# Tuning a minibinder against a Bacteroidota RNA-binding protein

A phenylalanine on one of the target's helices is the landmark of this site, offering an aromatic ring beside a stretch of isoleucines and leucines. The target is an RNA-binding protein from Bacteroidota, and the binder is an 82-residue helical miniprotein. All structures and binding outcomes here come from computation, not measurement.

Target sequence: MRRSKGQPIGEVIKELLKNYDITSKFNEAHIITSWDKLMGPSVTKYTVKIEVEKRILFVKLSNAALKQELSYARQKIKKMLNDEVGEEVLLDVRIY

Starting binder: MSEEEMKEVIVFILKRVLPNLESEKEVEEIADALFSEAKKYRQDGSIKEAFKELLEFMLEFFAPVLSEETKEVIRSMIRELS

A model of the two together, with the target as the first chain:
């Protein structure tokens, strides 16, 4: 059966990507790219590991003072990253 | 450009979008599905136009996670197909 008339190819492809769970994986990659962009080199040079799992951002930092500071800012970081992606990808941020 | 070469380009882009995909087989399956869907949309049978439209979509949709170098490669291919 043909796709509905008037539906752009982009809408059809978006639905396919959603069905393969690619949109979710892309949003996670977008979060990680946004960390590098928004936090800047003074933070990212101390970022040892960064990953998203079950809508939680886990960030391992090699600097204890930065660890403490960013841990207090977790909700602000969450909002900033979600806003940059344009979707509520993250439910929580954890600094360790 | 053969259909196999077109699929390899789609795989190339997907690998740069989805660095946490572990399986080559999974990436190839997704590329096949994307290309197949784009071809269905082109009822006139134009493989070239289907591929071009898919590249245009992927460039725009995945832009936030693609490097400028990769984006320029895709733009160059789109221009060549035009």
């Amino acid at each position: 059966m043909r796709r509905s008339k008037g539906q752009p190819i982009g809408e059809v492809i978006k639905e396919l990507l959603k069905n393969y769970d690619i949109t979710s994986k892309f949003n996670e990659a977008h979060i990680i790219t946004s960390w590098d962009k928004l936090m800047g080199p003074s933070v990212t040079k101390y970022t040892v590991k960064i990953e998203v799992e079950k809508r939680i951002l886990f960030v391992k930092l090699s600097n204890a003072a930065l660890k403490q500071e960013l841990s207090y800012a977790r909700q602000k970081i969450k909002k900033m990253l979600n806003d940059e992606v344009g979707e509520e990808v993250l439910l929580d941020v954890r600094i360790y | 450009m053969s259909e196999e070469e077109m699929k390899e380009v789609i795989v190339f882009i997907l690998k740069r979008v989805l660095p946490n995909l572990e399986s080559e087989k999974e990436v190839e399956e997704i590329a096949d599905a994307l290309f197949s869907e784009a071809k269905k949309y082109r009822q006139d049978g134009s493989i070239k136009e289907a591929f071009k439209e898919l590249l245009e979509f992927m460039l725009e949709f995945f832009a936030p996670v693609l490097s400028e170098e990769t984006k320029e490669v895709i733009r160059s291919m789109i221009r060549e197909l035009s």

Initially, binder helices 2 and 3 cover the target from Ile9 to Ile22, while binder loops reach target Lys25, Phe26, Ala29 and His30. Each variant is built on the best design so far, the incumbent, and compared with it. Residues belong to the binder unless marked as the target's.

## 1. Val17 to Ala, Gln43 to Gly

Predicted affinity rises, and this pair becomes the incumbent. In helix 1, Val17 grazes target Phe26 and Ala29, whereas alanine grazes only the latter. Leu18 now reaches target Phe26 and Asn20 meets target Lys25, although Glu29 loses target Tyr20 and Phe62 loses target Leu17. The smaller side chain may let the adjoining loop settle closer. Loop position 43 has no lasting contact, but its contribution cannot be separated.

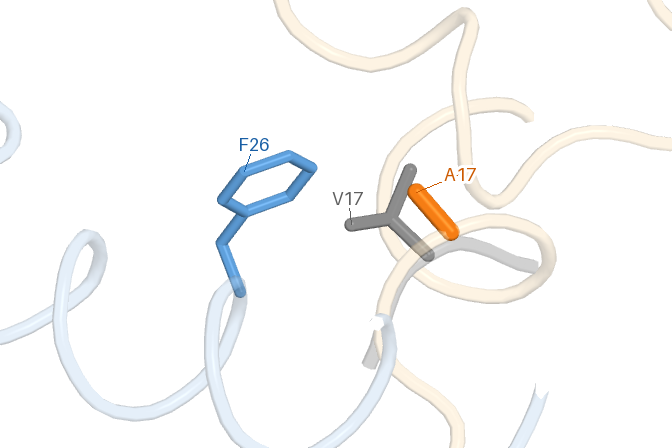
Val17 to Ala beside target Phe26, with the old side chain gray, the new one orange and the target blue. Each close-up shows one of several predicted models, with close polar atoms joined by dashes; only those that persist from model to model count as bonds in the text.

## 2. Leu18 to Ile, Phe57 to Trp

These mutations are expected to reduce affinity. Isoleucine at loop position 18 keeps target Ile22 and Lys25 but loses target Phe26. In helix 3, tryptophan covers the same target residues as phenylalanine: Gly10, Ile13, Lys14 and Leu17. Either the lost contact or the bulkier ring could be responsible.

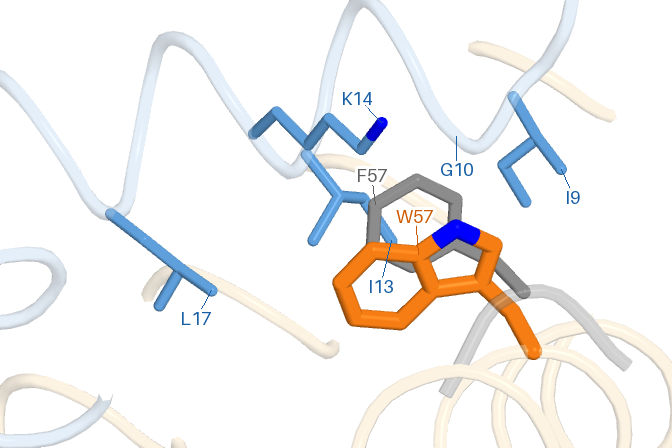
Phe57 to Trp with target Gly10, Ile13, Lys14 and Leu17.

## 3. Glu53 to Gln, Phe61 to Leu, Val65 to Trp

The result is a large predicted loss. In the incumbent's helix 3, Glu53 skims target Ile9 and Phe61 lies against target Leu17 and Phe26. Loop residue Val65 fits against target Phe26, Ala29 and His30. The variant cannot be placed reliably, so crowding by tryptophan and removal of the Phe61 ring are only plausible explanations.

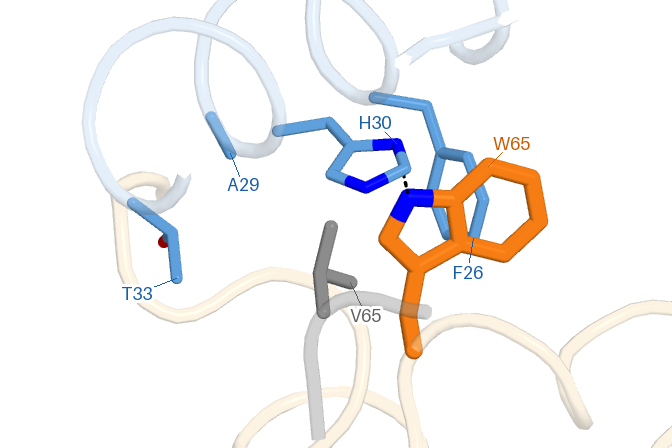
Val65 to Trp with target Phe26, Ala29, His30 and Thr33.

## 4. Lys40 to Glu

Predicted affinity is essentially unchanged, and the incumbent stays. Neither side chain at this helix 2 position engages the target consistently, which probably explains why reversing the charge matters so little.

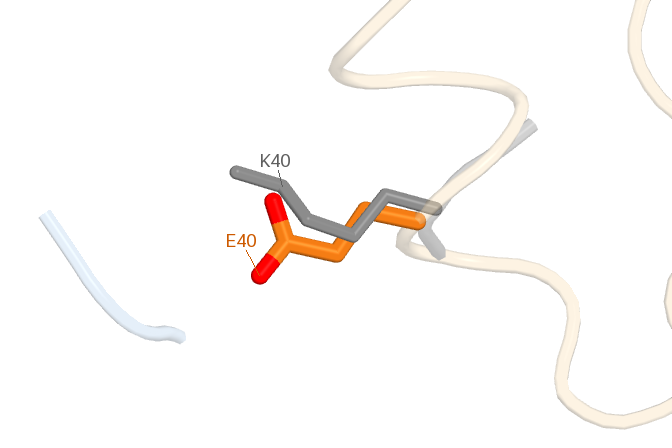
Lys40 to Glu, with no target residue close enough to show.

## 5. Leu21 to Tyr

Predicted affinity falls. Leucine in this loop only brushes target Ile22, while tyrosine rests against target Ile22 and Lys25. Meanwhile, Asn20 loses its contact with that lysine. The ring may be gaining contact at its neighbour's expense.

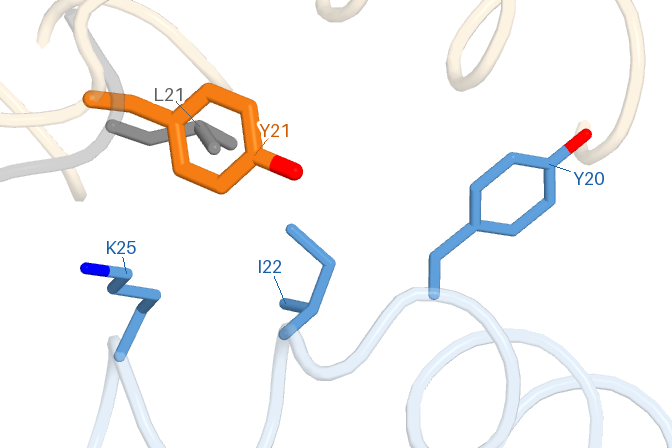
Leu21 to Tyr near target Tyr20, Ile22 and Lys25.

## 6. Ala38 to Asn, Phe62 to Arg

This pair is expected to reduce affinity sharply. Ala38 in helix 2 lightly touches target Ile9, and Phe62 in helix 3 sits on target Ile22 and Phe26. No dependable binding arrangement emerges for the variant. Putting a charge against those hydrophobic residues is a likely cost, though the larger, polar asparagine may also contribute.

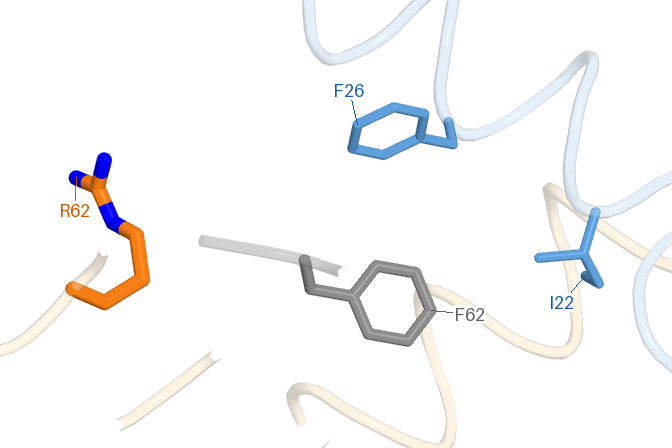
Phe62 to Arg with target Ile22 and Phe26, the variant superimposed on the earlier design's pose.

## 7. Glu37 to Phe

A large predicted loss follows. Glu37 in helix 2 lies along target Val12, Ile13 and Leu16, so a hydrophobic replacement looks reasonable on paper, yet the variant has no convincing placement. Glutamate can pack through its methylene groups while leaving its charge in water, a fit that a broad, rigid ring may be unable to copy.

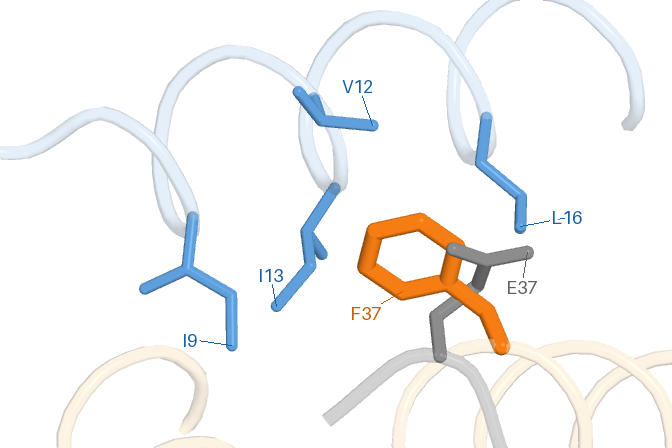
Glu37 to Phe with target Ile9, Val12, Ile13 and Leu16.

## 8. Ile30 to Val

This mutation is expected to enhance affinity and is carried forward. Valine, one carbon smaller, keeps this helix 2 position against target Tyr20 and Ile22, and Asn20 gains a backbone hydrogen bond to target Lys25. Trimming the side chain may allow a closer fit nearby while preserving hydrophobic contact.

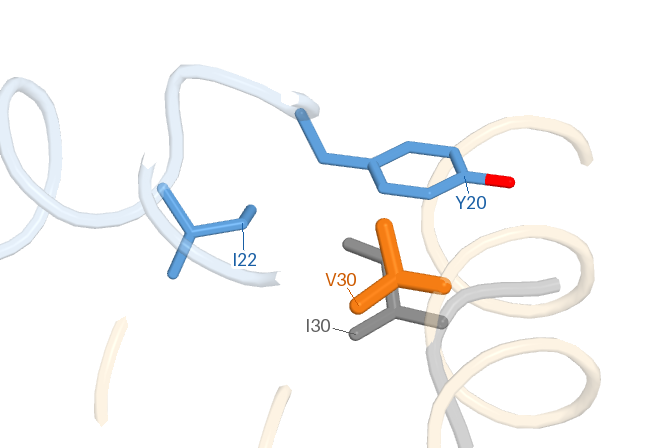
Ile30 to Val beside target Tyr20 and Ile22.

## 9. Asn20 to Gly, Glu37 to Ala, Lys39 to Leu

Predicted affinity falls steeply. Glycine gives up the loop's hydrogen bonds to target Lys25 and Glu28, and alanine scarcely reaches target Val12, Ile13 and Leu16. Further along helix 2, Tyr41 loses its hydrogen bonds to the target backbone at Gln7 and Ile9, plus its contact with target Pro8. Position 39 stays off the interface. With losses in several places, no single mutation can take the blame.

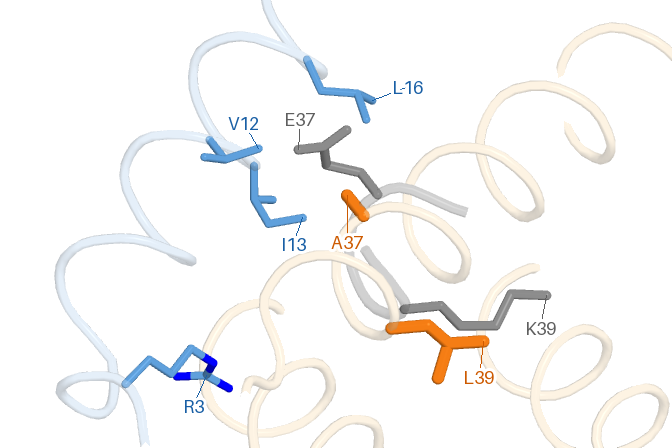
Glu37 to Ala and Lys39 to Leu with target Arg3, Val12, Ile13 and Leu16.

## 10. Glu37 to Ala

Alone, this mutation gives a predicted loss, milder than the previous variant's. Alanine loses target Val12 and only grazes target Ile13 and Leu16, suggesting that glutamate's length supplies useful packing in this incumbent.

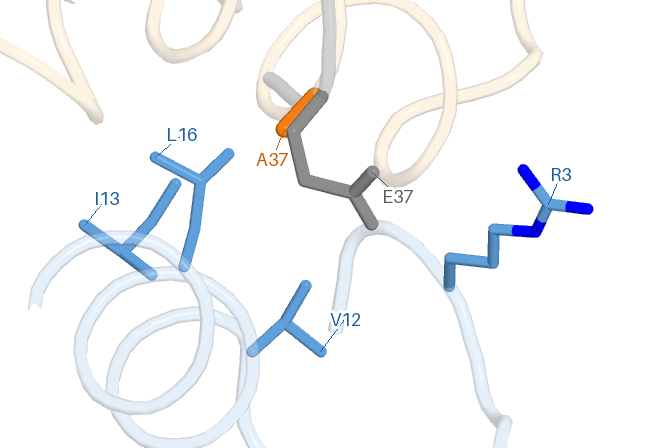
Glu37 to Ala with target Arg3, Val12, Ile13 and Leu16.

## 11. Glu4 to Lys

No real change in affinity is predicted, and the mutation is not kept. This helix 1 position makes no persistent target contact with either charge.

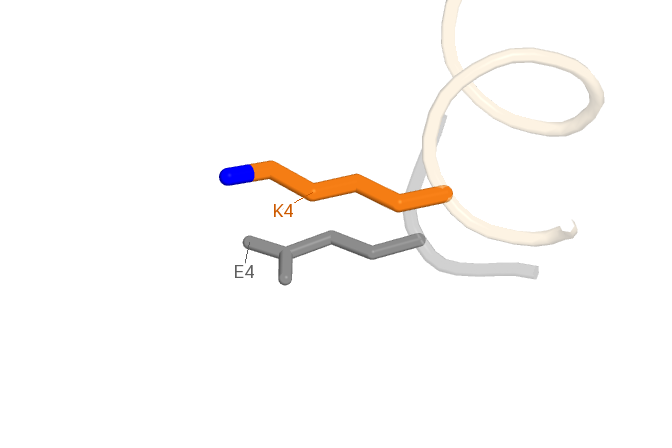
Glu4 to Lys, with no target residue near enough to draw.

## 12. Leu21 to Tyr, Glu22 to Leu, Lys48 to Arg

Together these bring a predicted gain and form the new incumbent. Loop residue Glu22 has no stable contact, but leucine there settles against target Ile22 and Lys25. Position 21 moves from target Ile22 to target Lys25 and Ala29, while Asn20 loses its hydrogen bonds and packing with that lysine. Position 48 in helix 3 remains uninvolved.

Tyr21 alone is unfavourable in variant 5, so context matters. Leu22 may take over the hydrophobic spot and leave tyrosine a better place, though no variant isolates that effect.

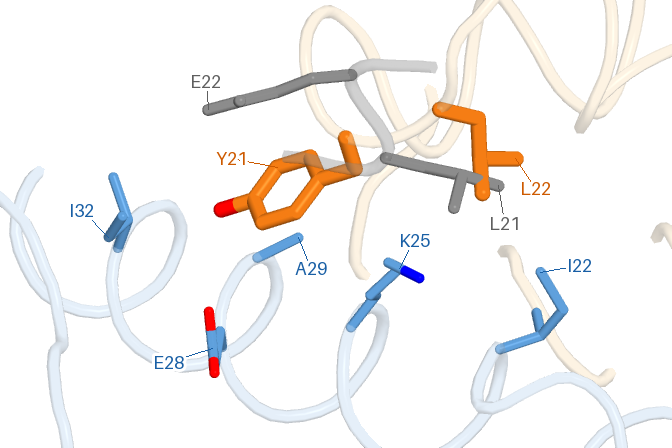
Leu21 to Tyr and Glu22 to Leu with target Ile22, Lys25, Glu28, Ala29 and Ile32.

## 13. Ser46 to Gln, Met77 to Val

Predicted affinity holds level, and neither mutation is retained. Loop position 46 and helix 4 position 77 lack sustained target contacts both before and after.

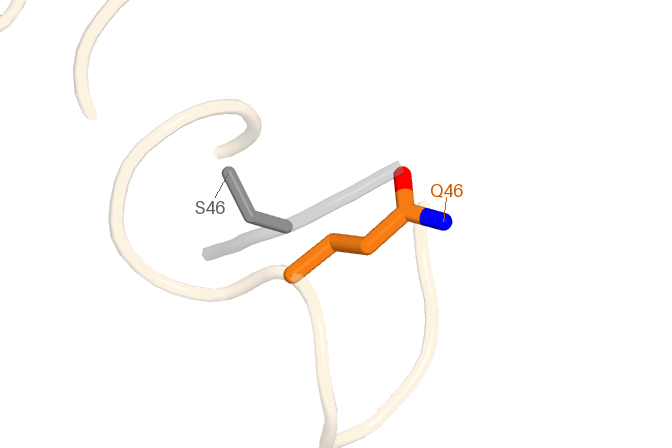
Ser46 to Gln, with no target residue in range.

## 14. Leu22 to Ile, Phe57 to Ser

Affinity is expected to drop. Serine only skims target Ile9 and Gly10, giving up the ring's coverage of target Ile13, Lys14 and Leu17. The binder's new isoleucine hardly reaches the target's Ile22 and loses target Lys25. Tyr21 gains a backbone hydrogen bond to that lysine and contact with target Glu28, and Glu26 forms a salt bridge to the same lysine. These additions apparently cannot replace the hydrophobic packing.

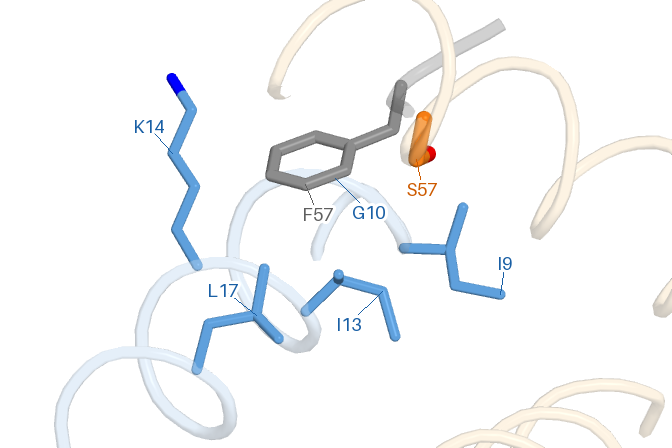
Phe57 to Ser with target Ile9, Gly10, Ile13, Lys14 and Leu17.

## 15. Glu29 to Lys, Glu37 to Ala

The pair leaves predicted affinity about where it is, so the incumbent stands. Alanine again loosens contact with target Val12, Ile13 and Leu16, and Tyr41 loses its packing against target Ile9. Earlier in helix 2, however, Lys29 lies against target Tyr20, which glutamate only brushes. That may compensate, or the mutations from variant 12 may make Glu37 less important.

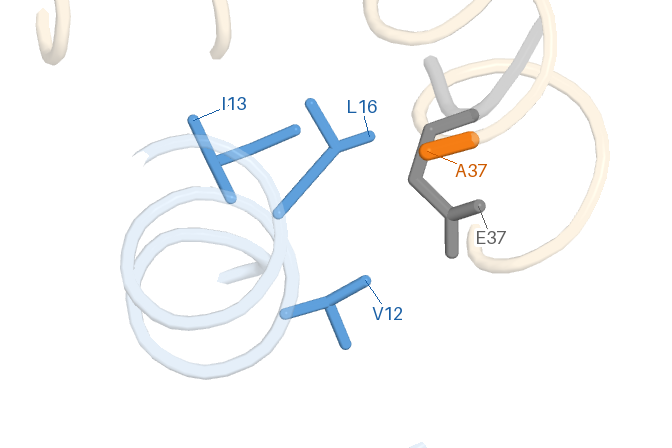
Glu37 to Ala with target Val12, Ile13 and Leu16.

## 16. Ile10 to Val, Arg16 to Ser, Lys52 to Arg

These mutations are predicted to be neutral and are left behind. Positions 10 and 16 in helix 1 and position 52 in helix 3 have no regular target partner in either design.

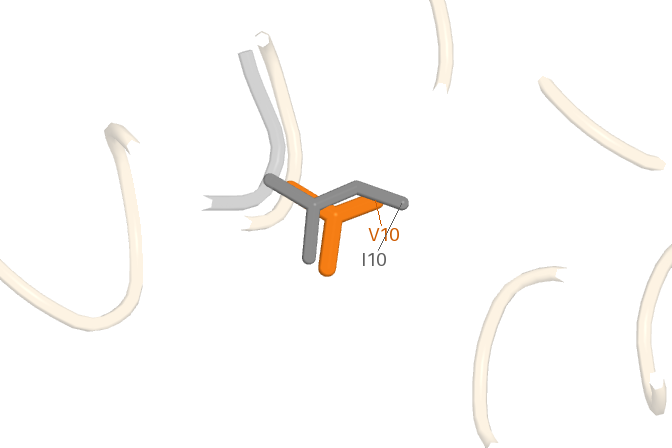
Ile10 to Val, with no target residue close enough to appear.

## 17. Ser36 to Asn, Ser46 to Gln

Predicted affinity hardly moves, and the incumbent remains. Both exchanges, in helix 2 and the following loop, keep polar side chains at positions that do not steadily touch the target.

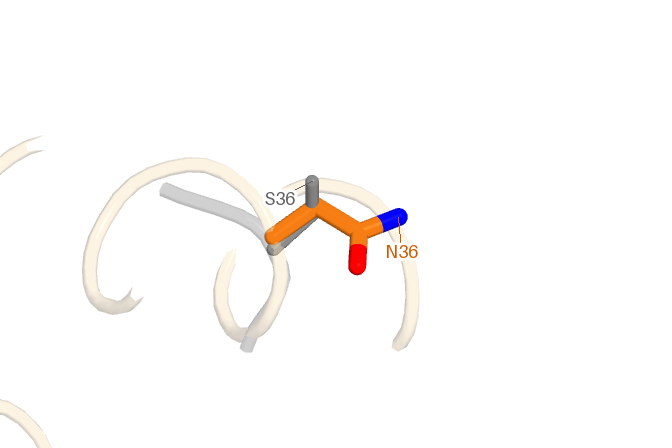
Ser36 to Asn, with no target residue nearby to display.

## 18. Val30 to Met, Leu34 to Ile, Glu53 to Val

The predicted loss is large. The binder shifts, with position 30 moving from target Tyr20 and Ile22 to target Leu16 and Leu17. One helical turn along, Ile34 keeps target Ile13 and Leu16 but loses target Leu17. Valine removes the salt bridge that Glu53 makes with target Arg3 in the incumbent.

Leu18 trades target Lys25 and Phe26 for target Leu17, Tyr21 leaves target Ala29, and Leu22 and Glu26 pick up target Tyr20. The longer methionine may push the interface out of register, but all three mutations could contribute.

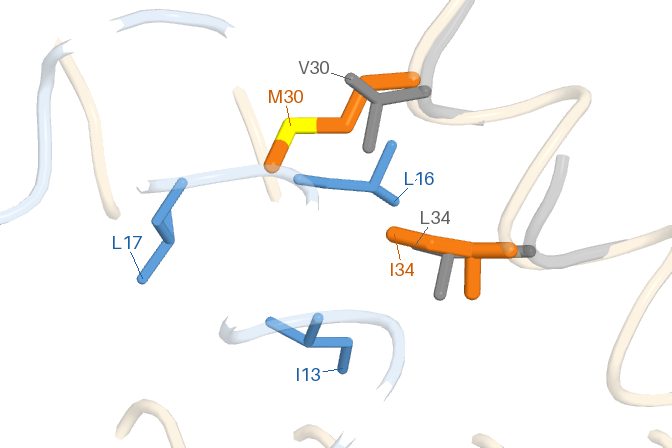
Val30 to Met and Leu34 to Ile with target Ile13, Leu16 and Leu17, the old binder superimposed on the new pose.

## 19. Phe61 to Glu, Pro64 to Gln

These changes are expected to reduce affinity greatly. Phe61 covers target Leu17 and Phe26, and loop residue Pro64 rests on target Phe26 and His30. The variant yields no trustworthy complex. A carboxylate probably suits this hydrophobic patch poorly, and replacing proline may also loosen the loop.

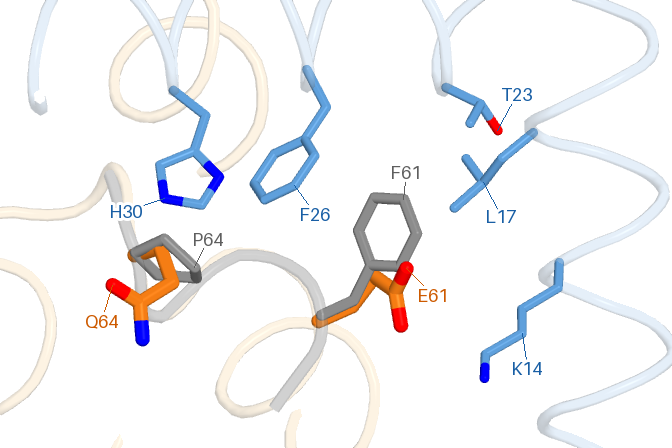
Phe61 to Glu and Pro64 to Gln with target Lys14, Leu17, Thr23, Phe26 and His30.

## What this target wants from a binder

The best design is variant 12, with predicted affinity far above the start and a confidently modelled interface. It carries Val17 to Ala, Leu21 to Tyr, Glu22 to Leu, Ile30 to Val, Gln43 to Gly and Lys48 to Arg.

Final binder: MSEEEMKEVIVFILKRALPNYLSEKEVEEVADALFSEAKKYRGDGSIREAFKELLEFMLEFFAPVLSEETKEVIRSMIRELS

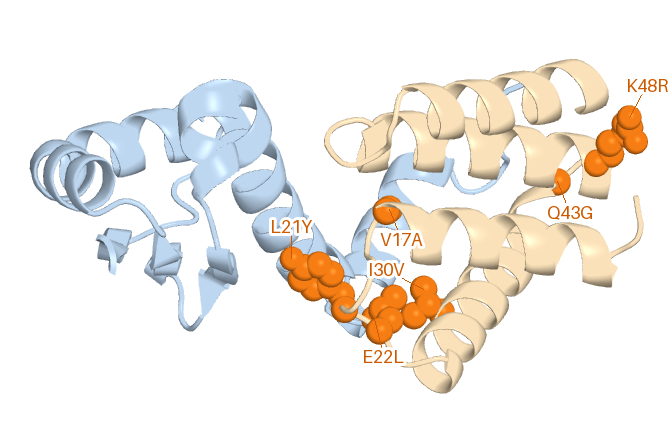
The final complex, with the target pale blue, the binder pale orange and side chains that differ from the start as orange spheres.

The predictions favor a closely fitted hydrophobic face. Leu34, Leu54 and Phe57 cover the region around target Ile13, while Leu18, Phe61, Phe62, Pro64 and Val65 surround target Phe26. Around target Ile22 and Lys25, they favor a compact valine at position 30 and Tyr21 paired with Leu22. At the edge, a long, flexible glutamate suits position 37, Tyr41 lies against target Arg3, Pro8 and Ile9, and Glu53 pairs with that arginine.

The same predictions argue against phenylalanine at position 37, and alanine there is at best neutral in combination. Variants that put polar or charged residues in place of Phe57, Phe61 or Phe62, or add bulk at positions 30 or 65, also fare poorly, although each carries other mutations. Changes confined to positions away from the target offer no predicted gain.